Interviewer: What surface does this nanobody cover on its target, a NIPSNAP domain-containing protein from Bacillales?

The target is: MLYELRIYTIYEGRMDAIQDRFKEHTFRIFTRLGMKVVNFWIDATGQNKLYYVMEFKDMEQRQRLWEQFKNDIEWIQVKRNSEENGGLIVEKIDEYFMNHAEFFRLEN

The starting nanobody is: QLQLVESGGGLVQAGGSMRLSCAASGTINKYNMGWHRQAPGKQRELVAKIGFENDDYDDSVKGRFTISRDNTKNTVYLQMNSLKVEDTAVYYCAAYPLLDKSKTYWGQGTQVTVSS

Predicted starting complex, target first:
Amino acid sequence: MLYELRIYTIYEGRMDAIQDRFKEHTFRIFTRLGMKVVNFWIDATGQNKLYYVMEFKDMEQRQRLWEQFKNDIEWIQVKRNSEENGGLIVEKIDEYFMNHAEFFRLEN
Amino acid sequence: QLQLVESGGGLVQAGGSMRLSCAASGTINKYNMGWHRQAPGKQRELVAKIGFENDDYDDSVKGRFTISRDNTKNTVYLQMNSLKVEDTAVYYCAAYPLLDKSKTYWGQGTQVTVSS
Repeated sequence: MLYELRIYTIYEGRMDAIQDRFKEHTFRIFTRLGMKVVNFWIDATGQNKLYYVMEFKDMEQRQRLWEQFKNDIEWIQVKRNSEENGGLIVEKIDEYFMNHAEFFRLEN
Repeated sequence: QLQLVESGGGLVQAGGSMRLSCAASGTINKYNMGWHRQAPGKQRELVAKIGFENDDYDDSVKGRFTISRDNTKNTVYLQMNSLKVEDTAVYYCAAYPLLDKSKTYWGQGTQVTVSS
């Protein structure tokens, strides 16, 4: 499995907008396209940031699923609508590709 | 090593259109791709970047230029519309390996000259 950590930096005043977009739209679109979110976090130190990890079979699947998302008609409309009155939401996205650490196991 | 060869540059009148192509020597599905330009006496600057999850454009070209890719032909395109004299530059294709962010592969460039 390939894991991708995504770190969003959000424009000042837009943290509620990004959370609403994920909650009301983006997670459902991910599920419809077969895109698996492992976990999702909001920055605990007052910075305008959020963090989430996605799981993919491999890099080929990661590329294919993200491209389907980018071109998805519902996503295109959701993004446009979310930015229509308040402007851009996401300032930048940092990404890191990761493997599962085999030494890490949850115990029963 | 990935090799990139640009084509499609030349002379064009202001207000005109031009399409640049970038042929890669191998598969481009492991790379984000981009176009940069360097005007005389200026530093090389990003024009457009195409990823799998989104695209990015310099503010000066938004609405006028469109980047696209054809992974089956290992080719990247830059459609340039409503060209301005200030778009005159050498245009370079770039490839950014997803798993090695310390590297960028460059083409040799193609000249675009916009005359008034």

Designer: It covers a patch of helices and strands. The target's helices supply M59, R62, Q63, W66, E67, K70 and K79, and its strands R6, I93, E95, Y96 and F97. Numbering is sequential along each chain, without an antibody scheme. All structures and outcomes here are computed rather than measured, with binding predicted from a model's score for the interface.

Interviewer: The first candidate is L98N, in the binder's CDR3. The leucine grazes target M59, Q63, E95 and F97. What happens?

Designer: Predicted binding is greatly reduced, and the nanobody cannot be placed reliably. Asparagine is probably too polar beside the target's methionine and phenylalanine.

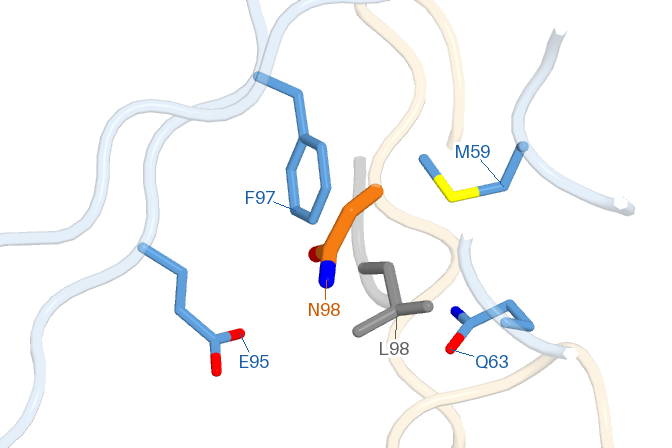
L98N beside target M59, Q63, E95 and F97, with the old side chain gray, the new one orange and target residues blue. In every panel, a dashed line is a polar contact in that particular model; the description keeps to bonds found in a majority of the models.

Interviewer: In CDR2, D55 forms a salt bridge with target K70. What about D55W?

Designer: It is expected to hurt badly. No dependable pose emerges, plausibly because a bulky neutral ring replaces the lysine's charge partner.

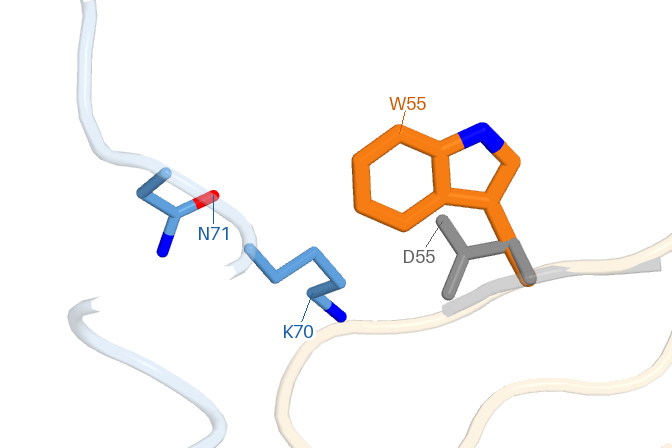
D55W laid onto the earlier design's pose, with target K70 and N71.

Interviewer: F52, also in CDR2, rests against target Q63 and E67, with a hydrogen bond between its backbone and that of E67. And F52A?

Designer: Predicted binding is about unchanged, so the start remains the running best. Alanine settles against target W66. Binder E53 loses its bridge to target R62 but escapes target E95 and gains other contacts, so rearrangement may offset the missing ring.

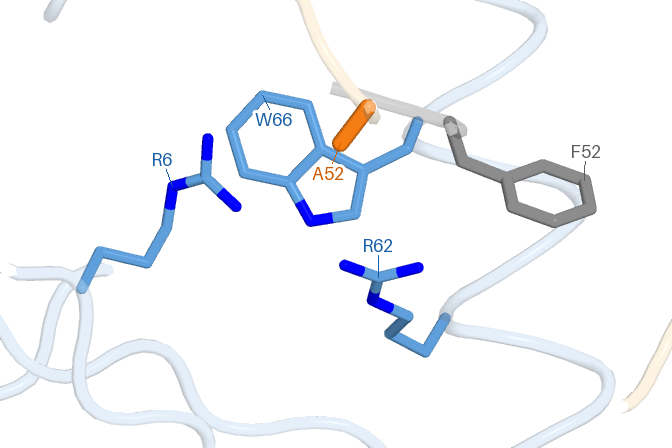
F52A with target R6, R62 and W66, the old binder laid onto the new pose.

Interviewer: L99 in CDR3 lies against target M59 and F97. How does L99F fare?

Designer: It is predicted to be neutral, and leucine stays. Phenylalanine meets the same partners, suggesting that either hydrophobic side chain suffices.

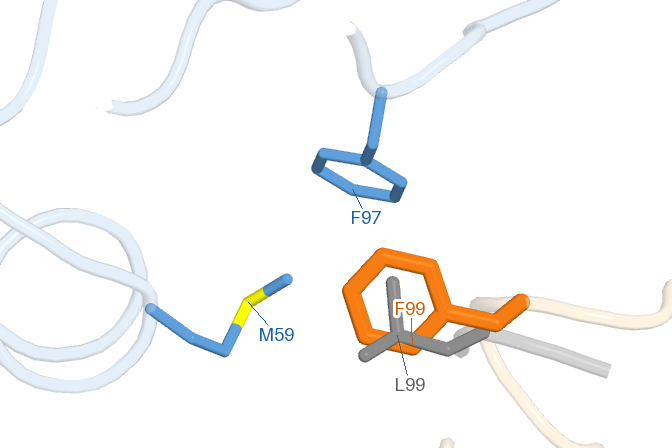
L99F with target M59 and F97.

Interviewer: N54D changes a CDR2 residue that only brushes target K70. What follows?

Designer: The modelled interaction gets stronger, making this the running best. Aspartate still only brushes K70, and binder F52 loses its packing against target E67, so the contacts do not explain the gain. Attraction to target K70 and K79 is a possibility.

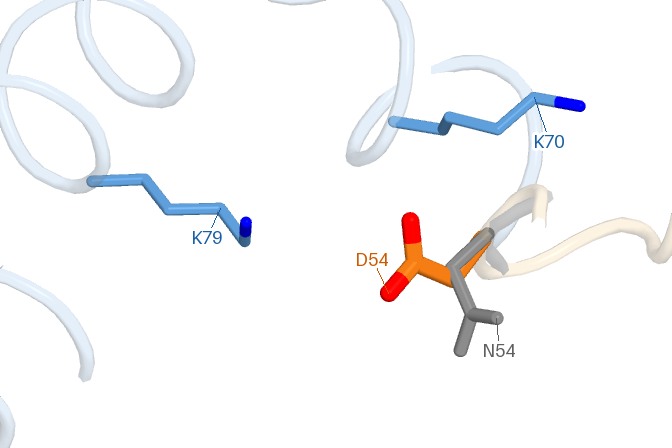
N54D with target K70 and K79.

Interviewer: N32 in CDR1 makes faint contact with target E95. What does N32H do?

Designer: It is predicted to be strongly deleterious, leaving no trustworthy pose. So faint a contact explains little, though the ring may lack room.

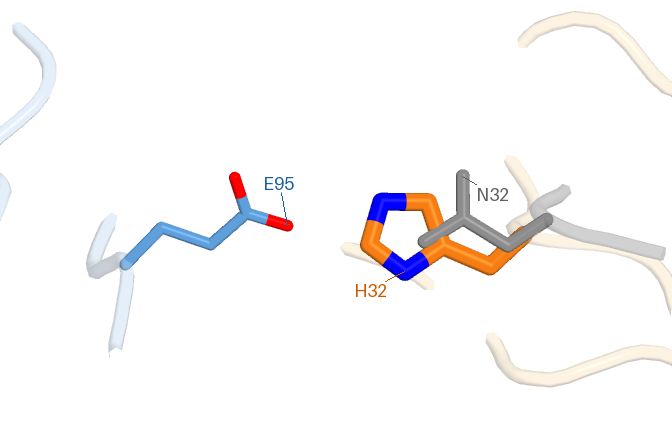
N32H with target E95.

Interviewer: E53 in CDR2 pairs with target R62, leans on W66 and sits near the like charge of E95. What about E53D?

Designer: Predicted binding is improved, and it joins N54D in the running best. Aspartate bridges to target R6 and keeps W66. Binder K101 gains a salt bridge with target E95, and binder F52 regains its packing on E67. The shorter acid probably reaches an arginine while avoiding repulsion from E95.

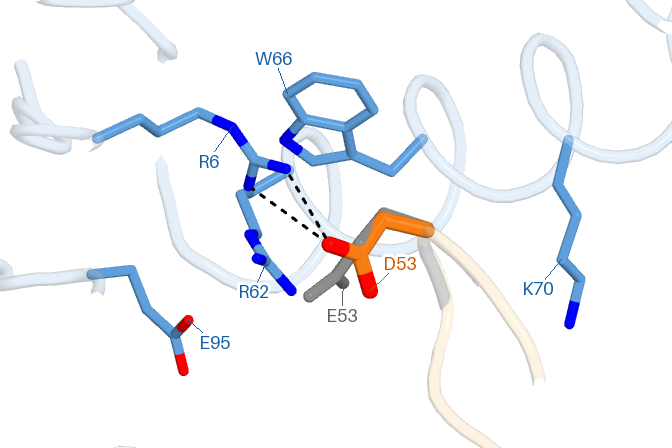
E53D with target R6, R62, W66, K70 and E95.

Interviewer: K30 in CDR1 skims target M59 and Q63. And K30N?

Designer: That is expected to help, and it is carried forward too. Asparagine nestles against M59 and hydrogen-bonds to Q63, so a compact amide seems to fit better than a long, flexible lysine.

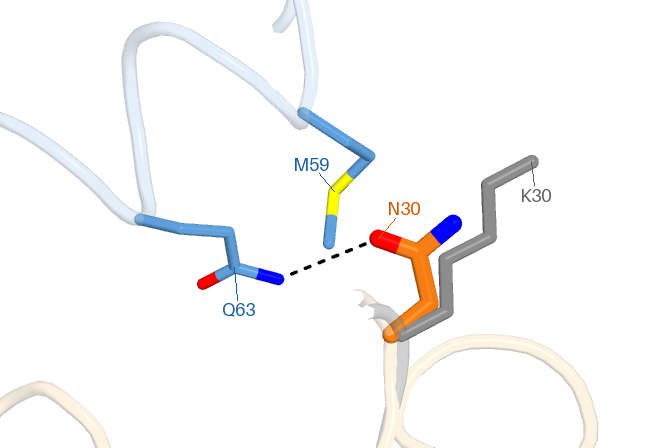
K30N with target M59 and Q63.

Interviewer: On this running best, F52Q replaces the ring lying against target Q63 and E67. The result?

Designer: The modelled interaction gets much weaker. Glutamine hydrogen-bonds to both, but binder G51 and D55 lose their links to target K70, and binder N30 its bond to Q63. The new polar contacts apparently displace the loop.

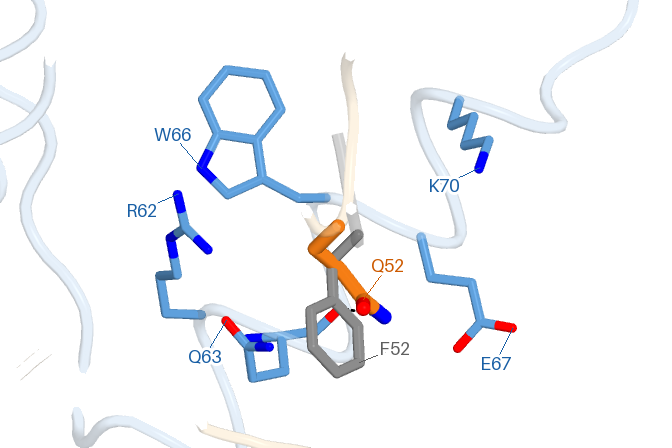
F52Q with target R62, Q63, W66, E67 and K70.

Interviewer: Binder D54 is just within reach of target K70 and K79. How does D54Y compare?

Designer: It is far inferior by the score. Tyrosine lies against target I93 and hydrogen-bonds to E95, while CDR2 loses its backbone bonds to target E67 and K70 and its salt bridge to K70. Added bulk and lost charge may both unseat the loop.

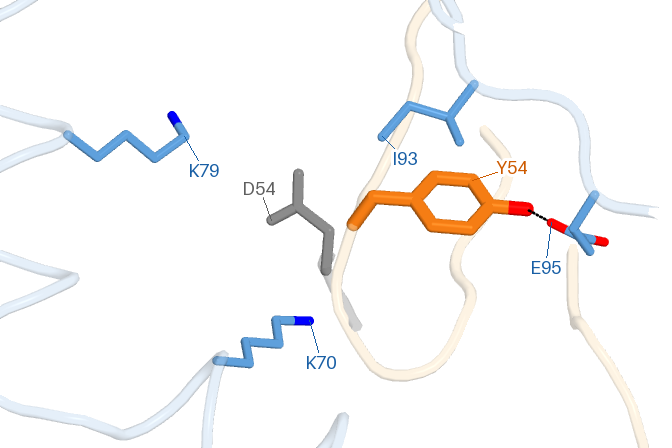
D54Y with target K70, K79, I93 and E95.

Interviewer: K101 in CDR3 bonds to the backbone of target E95 and pairs with its charge. What about K101S?

Designer: Predicted binding is sharply reduced. Serine, probably too short, makes no lasting contact. Binder D53 now sits near the negative E95, and binder N30 loses its bond to target Q63.

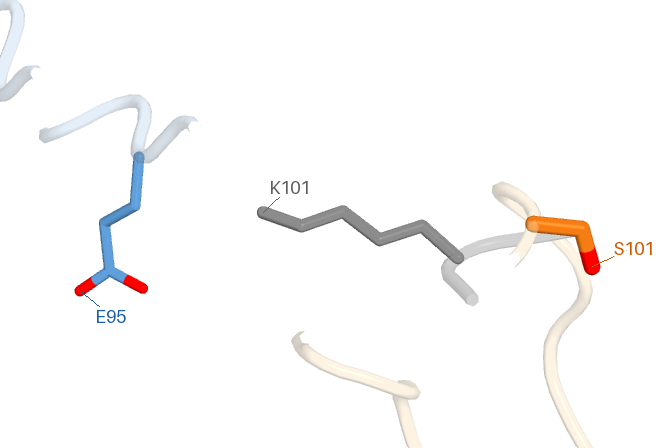
K101S with target E95.

Interviewer: And K101R, replacing that same partner of target E95?

Designer: It is expected to hurt, though less than serine. Arginine keeps the bond to the backbone and touches target Y96, but the salt bridge goes, and binder D53 and N30 change as with serine. Geometry seems to matter alongside charge.

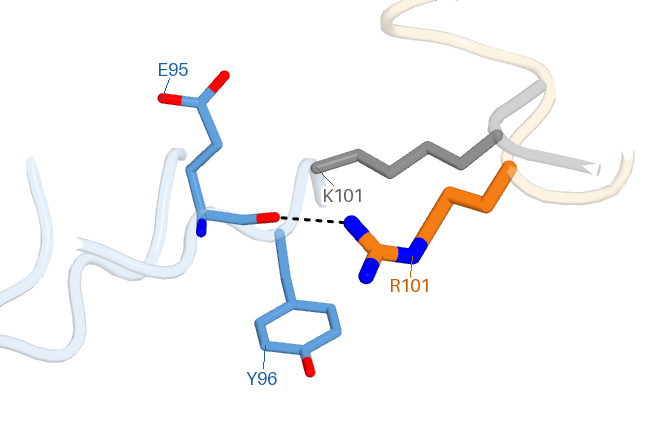
K101R with target E95 and Y96.

Interviewer: Back at the phenylalanine over target Q63 and E67, what does F52V do?

Designer: The modelled interaction gets weaker. Valine touches both, but the backbone bond to E67 disappears, as does binder N30's bond to Q63. Branching near the backbone may disturb the fit.

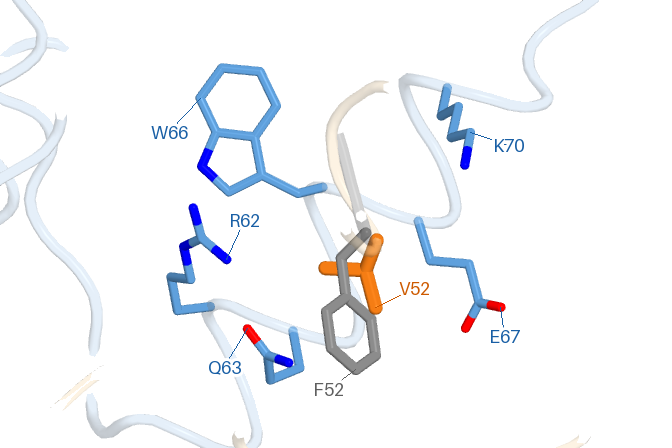
F52V with target R62, Q63, W66, E67 and K70.

Interviewer: What if F52S replaces that same ring?

Designer: This candidate is predicted to be highly deleterious. Serine turns to target R62 for a hydrogen bond and contacts W66, while binder N30 again loses its bond to target Q63. Like glutamine, it may draw the loop into a poorer arrangement.

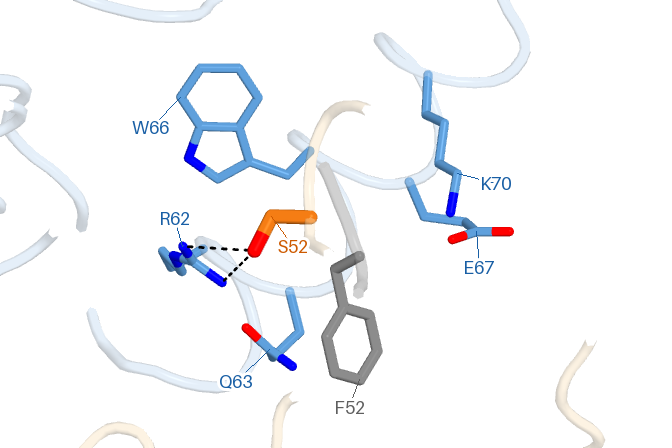
F52S with target R62, Q63, W66, E67 and K70.

Interviewer: And F52W, in the same spot against target Q63 and E67?

Designer: Predicted binding is essentially unchanged, so it is not kept. Tryptophan preserves the packing and backbone bond and adds a hydrogen bond to Q63. There seems to be room for a larger ring, but no reward.

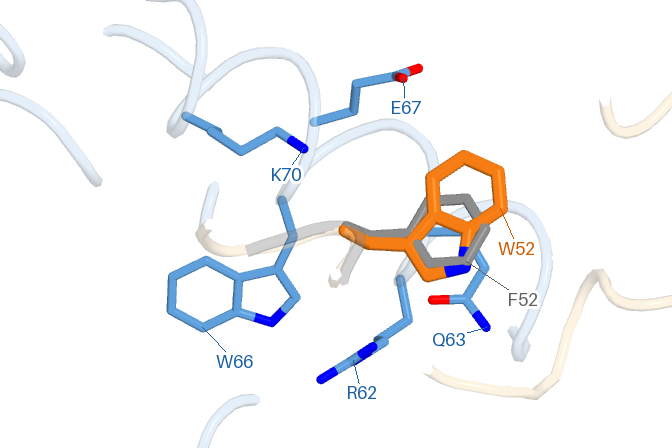
F52W with target R62, Q63, W66, E67 and K70.

Interviewer: F52Y adds a hydroxyl to the ring over target Q63 and E67. How does it compare?

Designer: It is superior by the score and becomes the running best. Tyrosine makes the same contacts as phenylalanine, so they leave the advantage unexplained.

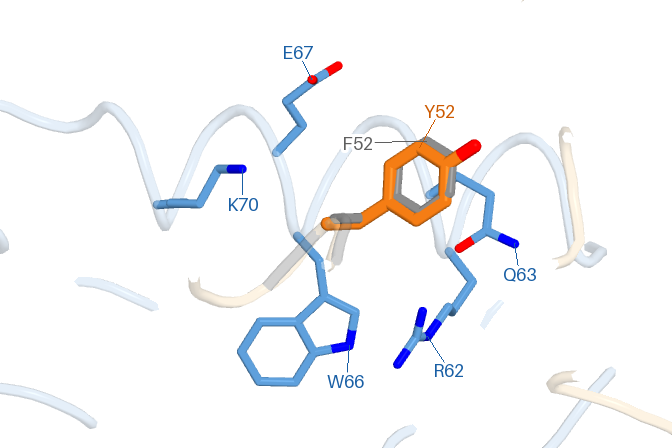
F52Y with target R62, Q63, W66, E67 and K70.

Interviewer: Binder D53 bridges to target R6 and rests on W66. What about D53I?

Designer: Predicted binding is heavily reduced. Isoleucine retains W66 but cannot pair with R6, and binder L98 loses its packing against target E95. The missing charge is the likely cause.

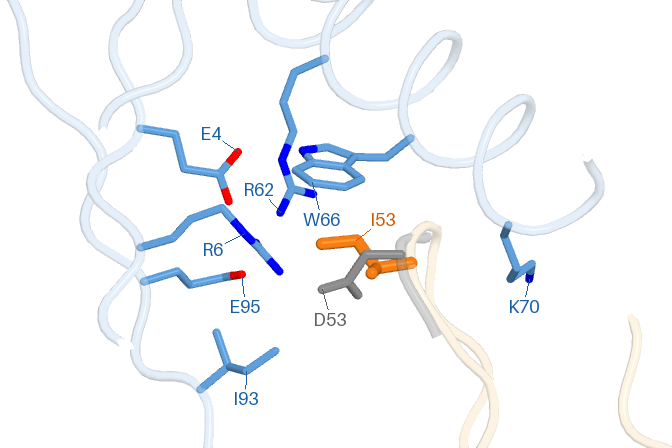
D53I with target E4, R6, R62, W66, K70, I93 and E95.

Interviewer: Which candidate is best overall?

Designer: The one carrying K30N, F52Y, E53D and N54D. Its predicted binding is greatly improved over the start, and its interface is modelled with confidence.

Its sequence is: QLQLVESGGGLVQAGGSMRLSCAASGTINNYNMGWHRQAPGKQRELVAKIGYDDDDYDDSVKGRFTISRDNTKNTVYLQMNSLKVEDTAVYYCAAYPLLDKSKTYWGQGTQVTVSS

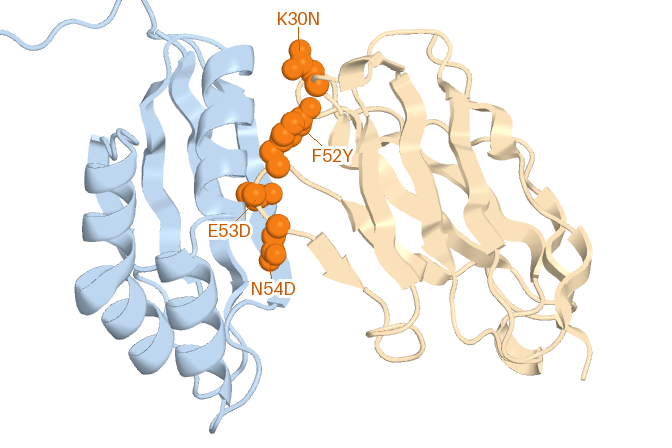
The final complex, with the target pale blue, the binder pale orange and side chains that differ from the start as orange spheres.

Interviewer: What does this target want from a binder?

Designer: The predictions favor an acidic CDR2, with D53, D54 and D55 pairing with target R6, K79 and K70 respectively. At binder position 52 they favor an aromatic ring over target Q63 and E67, preferably tyrosine, although alanine is tolerated in the starting design. Binder N29, G51 and Y52 add backbone hydrogen bonds, and a small amide at position 30 suits target M59 and Q63.

In CDR3, they favor hydrophobic residues at 98 and 99 against target M59 and F97, and lysine at 101 for target E95. They disfavor glutamine, serine or valine at 52, histidine at 32, asparagine at 98, serine or arginine at 101, and bulky neutral replacements for the three aspartates.